# Nanobody mutations against a DUF2914 domain-containing protein

Target, a DUF2914 domain-containing protein from a hydrothermal vent metagenome: MTEADDSLGKIYFFTNIRDLTGDTIIHRWIYKGKVKAEISFNIKGKRWRVWSSKNLWHTWTGQWKVEVVNQQNELLLTKIFEFRTVPLKKGTGKKNG

Starting nanobody (both chains numbered sequentially): QVQLVESGGGLVQAGGSLRLSCAASGSISRVYRMGWYRQAPGKERELVAAIYSGGSTDYADSVKGRFTISRDNAKNTVYLQMNSLKPEDTAVYYCNFRDLKSDYFDLYTDSYWGKGTPVTVSS

Here is the predicted structure of the unmutated complex.
């Protein structure tokens, strides 16, 4: 699902949402028990796809968690992924993203 | 598969009270939200009150302070206590349960509706 190189990886998390119109959905990115980011989405349609992303520093390897919570701070869904660095390649040190 | 049974509606004079009940039967995985909607003749169905699994509540402005939603988690039952009733509260009241489901990247509810219980408030 997720990978990174160039010492800084950008990882995406998607949630496909149905029948939650009017709710606020929050992606909460967690590493080693600490919240690293929260991104909120107002769900305005019957079918609504949201995503968030985070740049991960190459030393932030290991288990990450994205919690999906609502406006009442109820946990709706949790996804766990492993972030691993790949061998650094050409492009390290270049400003090409 | 999931059936909702409403009770407690009827005819009442203005200023009176009614208590609606709605019980769910069948297989429910995770009740996310229980609620009451109403529909008066010639109007669209509107939310009256909702209660989330964590206990948080929402009310329509027109009923705040007069209506109270509550639930009995063990019985999968939601209640609506309606006090200080007014003729404009006349409507068919519908129970709604939203059952939360997830599948890897998908998050959604299945909605179940009762058949409705009429409430008439006479002046």
């Amino acid at each position: 699902m997720t990978e990174a190189d160039d010492s800084l990886g950008k990882i995406y998390f998607f949630t496909n949402i149905r029948d939650l119109t009017g709710d606020t959905i929050i992606h909460r990115w967690i590493y080693k028990g600490k919240v690293k980011a929260e991104i909120s989405f107002n769900i305005k349609g019957k079918r609504w796809r949201v995503w968030s992303s985070k740049n991960l520093w190459h030393t932030w390897t290991g288990q990450w968690k994205v919690e999906v919570v609502n406006q009442q701070n109820e946990l709706l869904l949790t996804k766990i992924f492993e972030f691993r660095t790949v061998p650094l390649k050409k492009g390290t040190g270049k400003k090409n993203g | 598969q999931v059936q909702l049974v409403e009770s407690g509606g009827g005819l009442v004079q203005a200023g009176g009270s009614l208590r609606l009940s709605c019980a769910a039967s069948g297989s429910i995985s995770r009740v996310y939200r229980m609620g009451w909607y109403r529909q008066a003749p010639g109007k669209e169905r509107e939310l009256v009150a909702a209660i989330y699994s964590g206990g948080s509540t929402d009310y329509a402005d027109s009923v705040k302070g007069r209506f109270t939603i509550s639930r009995d988690n063990a019985k999968n039952t939601v209640y609506l206590q309606m006090n200080s009733l007014k003729p404009e509260d006349t409507a068919v009241y519908y129970c709604n349960f939203r059952d939360l489901k997830s599948d890897y990247f998908d998050l959604y509810t299945d909605s179940y509706w009762g058949k409705g219980t009429p409430v008439t408030v006479s002046s």

All structures and binding effects here were computed, not measured.

Step 1. The binder's S53, which hydrogen-bonded to target E74, was mutated to G. Once this mutation was introduced, the nanobody became a tighter binder in the prediction. G53 only grazed E74, but binder Y32 gained packing against target D23, perhaps because the loops had more room to settle. This became the current lead.

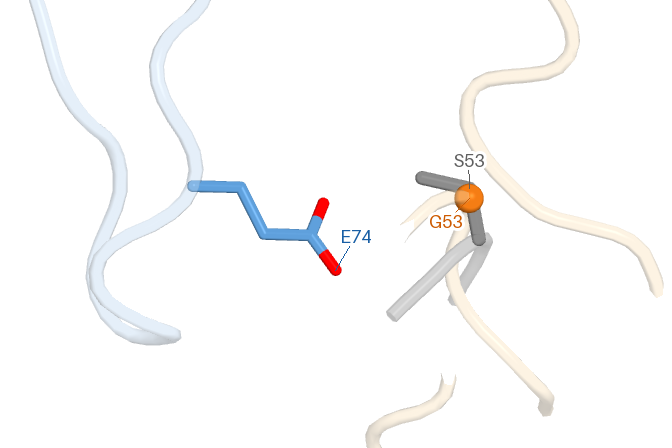
S to G at position 53 beside target E74, with the old side chain gray, the new orange and target residues blue. Throughout, dashed lines are the polar contacts of just the one model drawn; a bond that most other predictions lack is treated as absent in the text.

Step 2. The mutations were Y to W at position 52, G to S at 54 and Y to W at 108. The old residues touched target Q72, E74 and R18, respectively. When all three were introduced, the modelled complex was tighter. Those contacts survived, and W52 added packing against target D23, as did S54 against E74. Extra buried surface plausibly helped, and all three were carried forward.

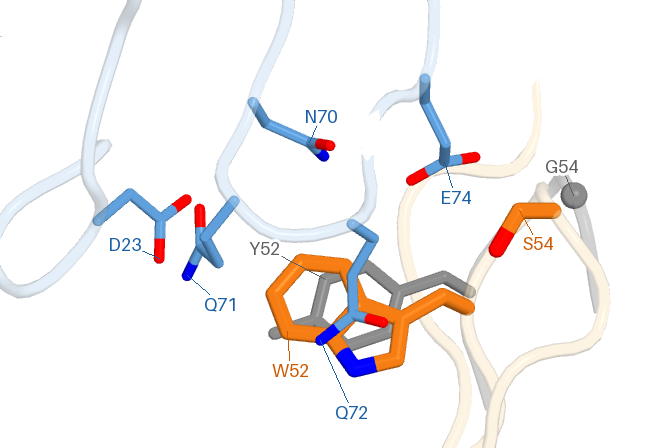
Y to W at 52 and G to S at 54, near target D23, Q72 and E74.

Step 3. G to F at position 53 accompanied T to N at 109. In the current lead, G53's backbone bonded to target E74, while T109 contacted target R18, D19 and L20. Our model estimated that the pair greatly diminished binding. N109 kept those partners, but F53 barely reached E74, and binder Y32 and R98 lost bonds to target N70 and D19. The phenyl ring may have crowded the site. Neither mutation was kept.

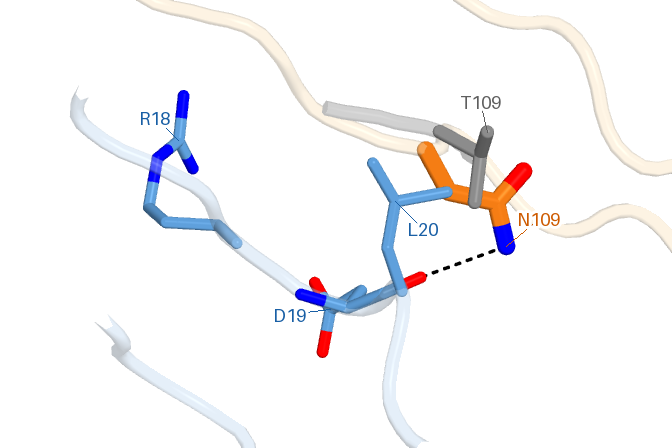
T to N at 109, near target R18, D19 and L20.

Step 4. The mutations were Y to W at position 32, F to Y at 105 and T to F at 109. On the target, Y32 touched L20, D23, N70 and L76; F105 touched F13, N16 and K79; and T109 lay along R18 to L20. Predicted call: far worse. No reliable pose emerged, so contacts could not explain the loss. The current lead stood.

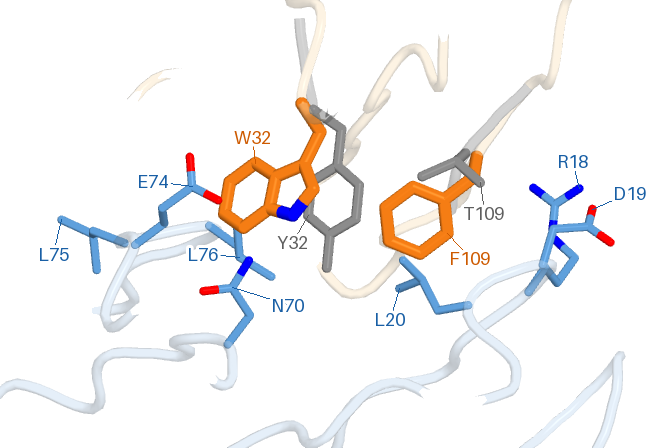
Y to W at 32 and T to F at 109, overlaid on the earlier pose near target R18, L20, N70 and L76.

Step 5. D to W at position 58 accompanied R to F at 98. D58 had no stable target contact, whereas R98 bonded to the backbone of target D19. With both introduced, the nanobody became a weaker predicted binder. Neither ring engaged the target, and binder S54 and S56 lost bonds to target E74 and Q72. Removing arginine's hydrogen-bond donors probably contributed. Both were dropped.

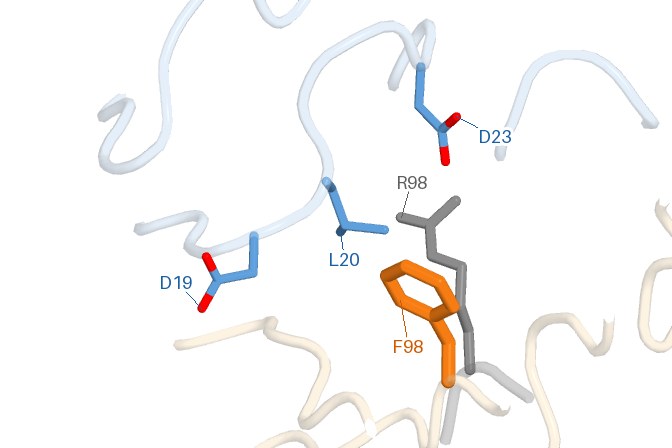
R to F at 98, near target D19, L20 and D23.

Step 6. W to Y at position 108 restored the starting residue where tryptophan lay against target R18. When it was introduced, the computed complex was weaker. Tyrosine still met R18, suggesting that the broader indole covered the arginine better, possibly through cation–π attraction. W108 stayed.

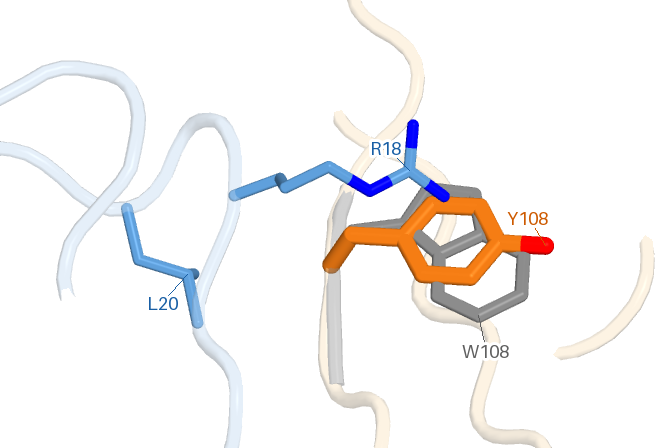
W to Y at 108, near target R18 and L20.

Step 7. The mutations were W to F at position 52, R to I at 98 and F to M at 105. On the target, W52 touched D23 and Q72, R98 bonded to D19, and F105 rested against F13 and K79. Our model estimated that binding fell sharply. F52 lost D23, I98 had no lasting contact, and M105 shifted to target F14 while keeping its backbone bond to target N16. These losses may have added up, and the set was discarded.

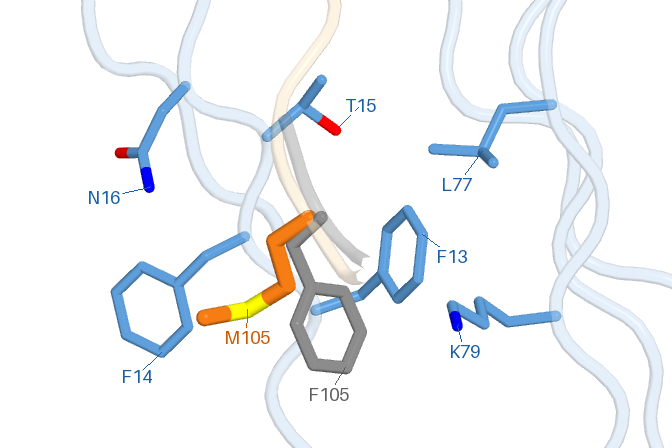
F to M at 105, near target F13, F14, N16 and K79.

Step 8. This step combined Y to F at position 32, S to D at 102 and Y to N at 104. Y32 hydrogen-bonded to target D23 and N70, S102 grazed target L77, and Y104's backbone bonded to target K79. Computed call: far worse. D102 met L77 and N104 kept the backbone bond, but F32 retained only target L20. The missing hydroxyl was the likeliest cause, though it was not tested alone. None was kept.

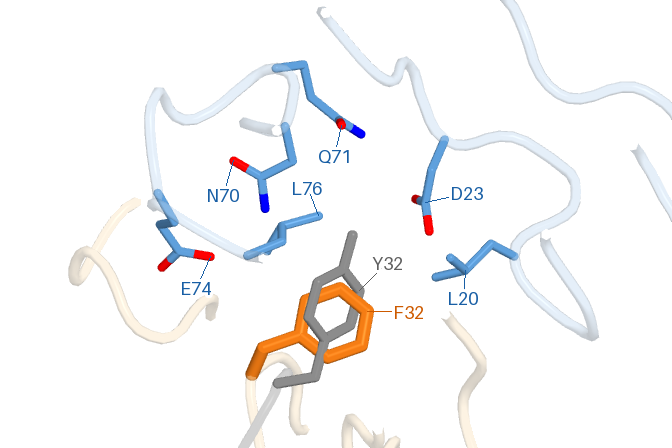
Y to F at 32, near target L20, D23, N70 and L76.

Step 9. L to R at position 100 replaced a leucine resting on target L76. Once it was introduced, the nanobody became a much weaker binder in the model. R100 still touched L76 and bonded to target L75's backbone, but binder R30 lost its own bond there. Binder Y104 and L107 also lost contacts with target K79 and T15. A long, charged side chain apparently disturbed this nonpolar patch, and L100 stayed.

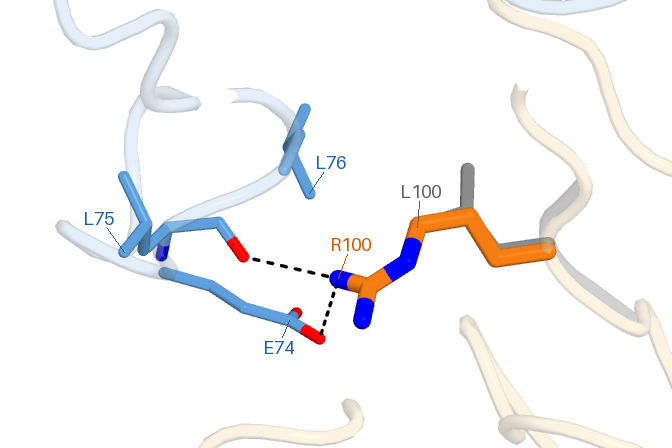
L to R at 100, near target E74, L75 and L76.

Step 10. S to R at position 54 replaced a residue that met target E74 through packing and a backbone bond. With it introduced, the predicted complex was essentially no tighter or weaker. R54 bonded to the backbones of target Q72 and N73 and lay against N73 and E74. These gains may only have offset the lost E74 bond and the cost of ordering arginine. S54 stayed.

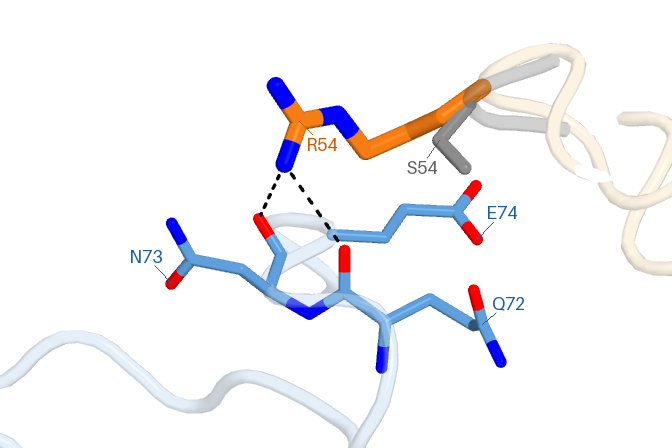
S to R at 54, near target Q72, N73 and E74.

Step 11. The mutations were D to Q at position 58, R to N at 98 and S to Y at 102. D58 had no steady partner, R98 bonded to target D19, and S102 brushed target L77. Our model estimated that they greatly diminished binding. Y102 lay against L77, but Q58 and N98 held no target contact. Every replacement of R98 had lost the D19 bond, implicating it without isolating it. The current lead was unchanged.

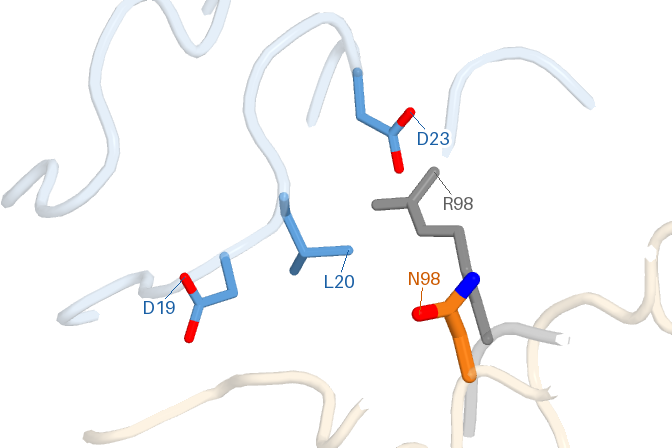
R to N at 98, near target D19, L20 and D23.

Step 12. D to R at position 106 reversed the charge of a residue hydrogen-bonded to target N16. Predicted call: no real difference. R106 only skimmed target N16 and L77, while binder D110 gained a possibly compensating salt bridge with target R18. D106 was retained.

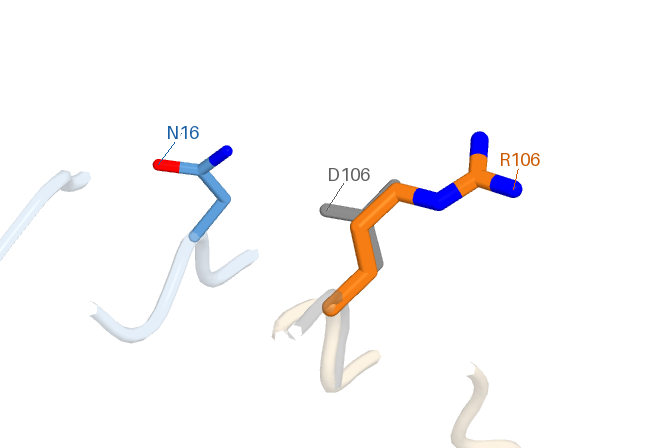
D to R at 106, near target N16.

Step 13. S to T at position 102 accompanied Y to N at 104. S102 scarcely reached target L77, and Y104 bonded through its backbone to target K79. Once both were introduced, the nanobody became a tighter predicted binder. T102 settled against L77, plausibly through its added methyl, and N104 hydrogen-bonded to K79. Their shares were not separated, and both entered the current lead.

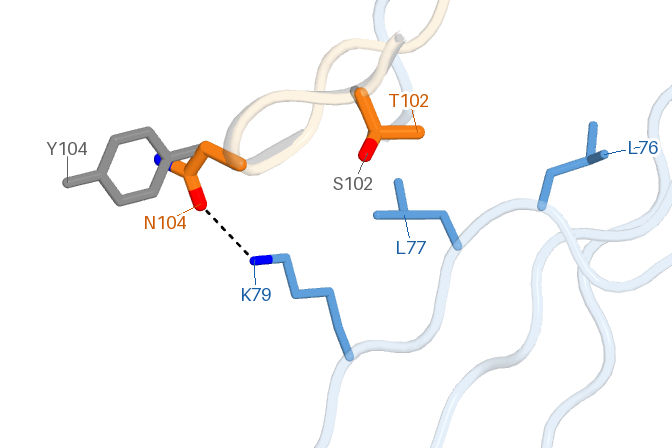
S to T at 102 and Y to N at 104, near target L76, L77 and K79.

Step 14. D to E at position 99 lengthened a residue with no stable target contact. When it was introduced, the modelled complex was about as tight as before. E99 also found no target partner, which probably explained the result. D99 stayed.

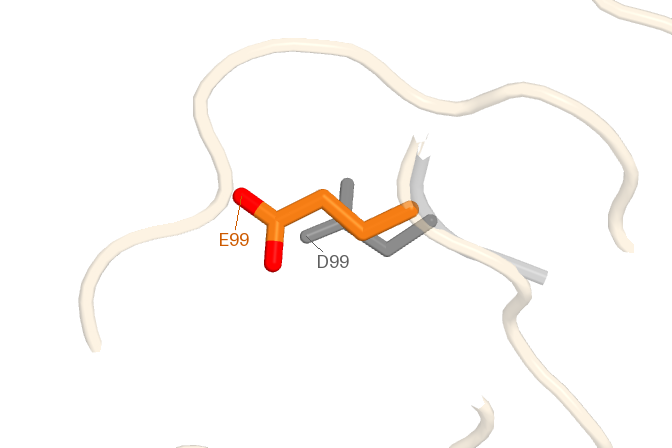
D to E at 99, with no target residue close enough to draw.

Step 15. L to I at position 107 accompanied T to V at 109. L107 touched target T15 and L76 and paired with the backbone of target N16 and R18; T109 bonded to target R18 and D19. Our model estimated that binding hardly changed. I107 traded T15 for target I17, V68 and L77, while V109 lost both hydrogen bonds. Added packing may have balanced the polar losses. Neither was kept.

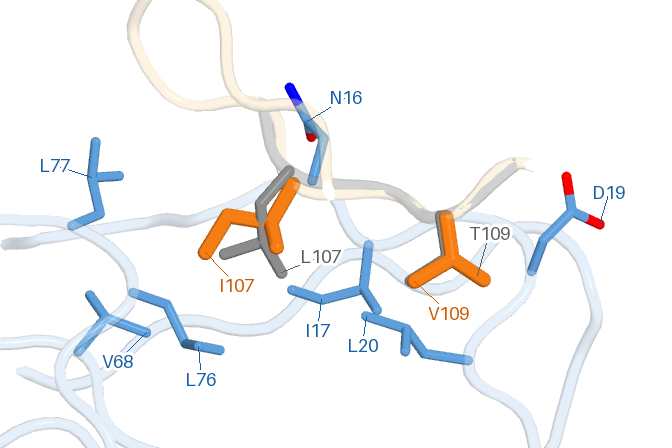
L to I at 107 and T to V at 109, near target I17, D19, L20, V68 and L77.

Step 16. The mutations were D to E at position 99, D to S at 103 and L to I at 107. Only L107 had steady target contacts, including T15 and L76. Computed call: no appreciable difference. E99 and S103 stayed unengaged, and I107 again reached target I17, V68 and L77. Binder T102 lost L77 and binder T109 lost its bond to target R18, perhaps cancelling the gain. The current lead stood.

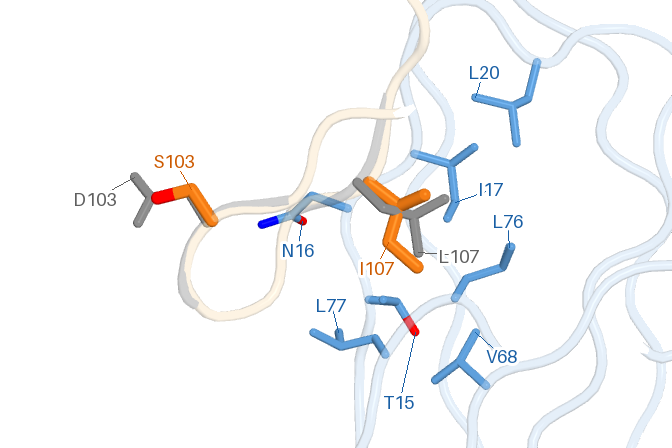
L to I at 107 and D to S at 103, near target T15, I17, V68, L76 and L77.

The best design came from step 13, carried W52, G53, S54, T102, N104 and W108, and was predicted to bind far better than the start, with moderate confidence in its interface: QVQLVESGGGLVQAGGSLRLSCAASGSISRVYRMGWYRQAPGKERELVAAIWGSGSTDYADSVKGRFTISRDNAKNTVYLQMNSLKPEDTAVYYCNFRDLKTDNFDLWTDSYWGKGTPVTVSS

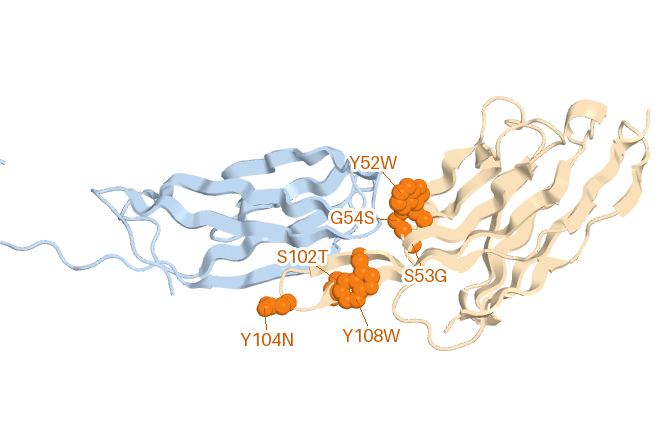
The final complex, with the target pale blue, the binder pale orange and side chains that differ from the start as orange spheres.

The predictions favored a CDR3 whose backbone, at positions 105, 107 and 109, paired with the target strand at N16 and R18. Around it, they favored a broad aromatic at binder position 108 against target R18, leucine at 100 against target L76, and a branched nonpolar residue at 107. Combined mutations suggested keeping binder Y32's hydroxyl for target D23 and N70, binder R98 for target D19 and D23, and binder F105 for target F13. Binder T102 and N104 together suited target L77 and K79. In CDR2, facing target Q72 and E74, the model preferred glycine at 53, flanked by W52 and S54.

Arginine at binder positions 54 or 106 and glutamate at 99 brought no predicted gain. The predictions argued against arginine at 100 and, less directly, against bulk at 53 or replacing binder Y32, R98 or F105.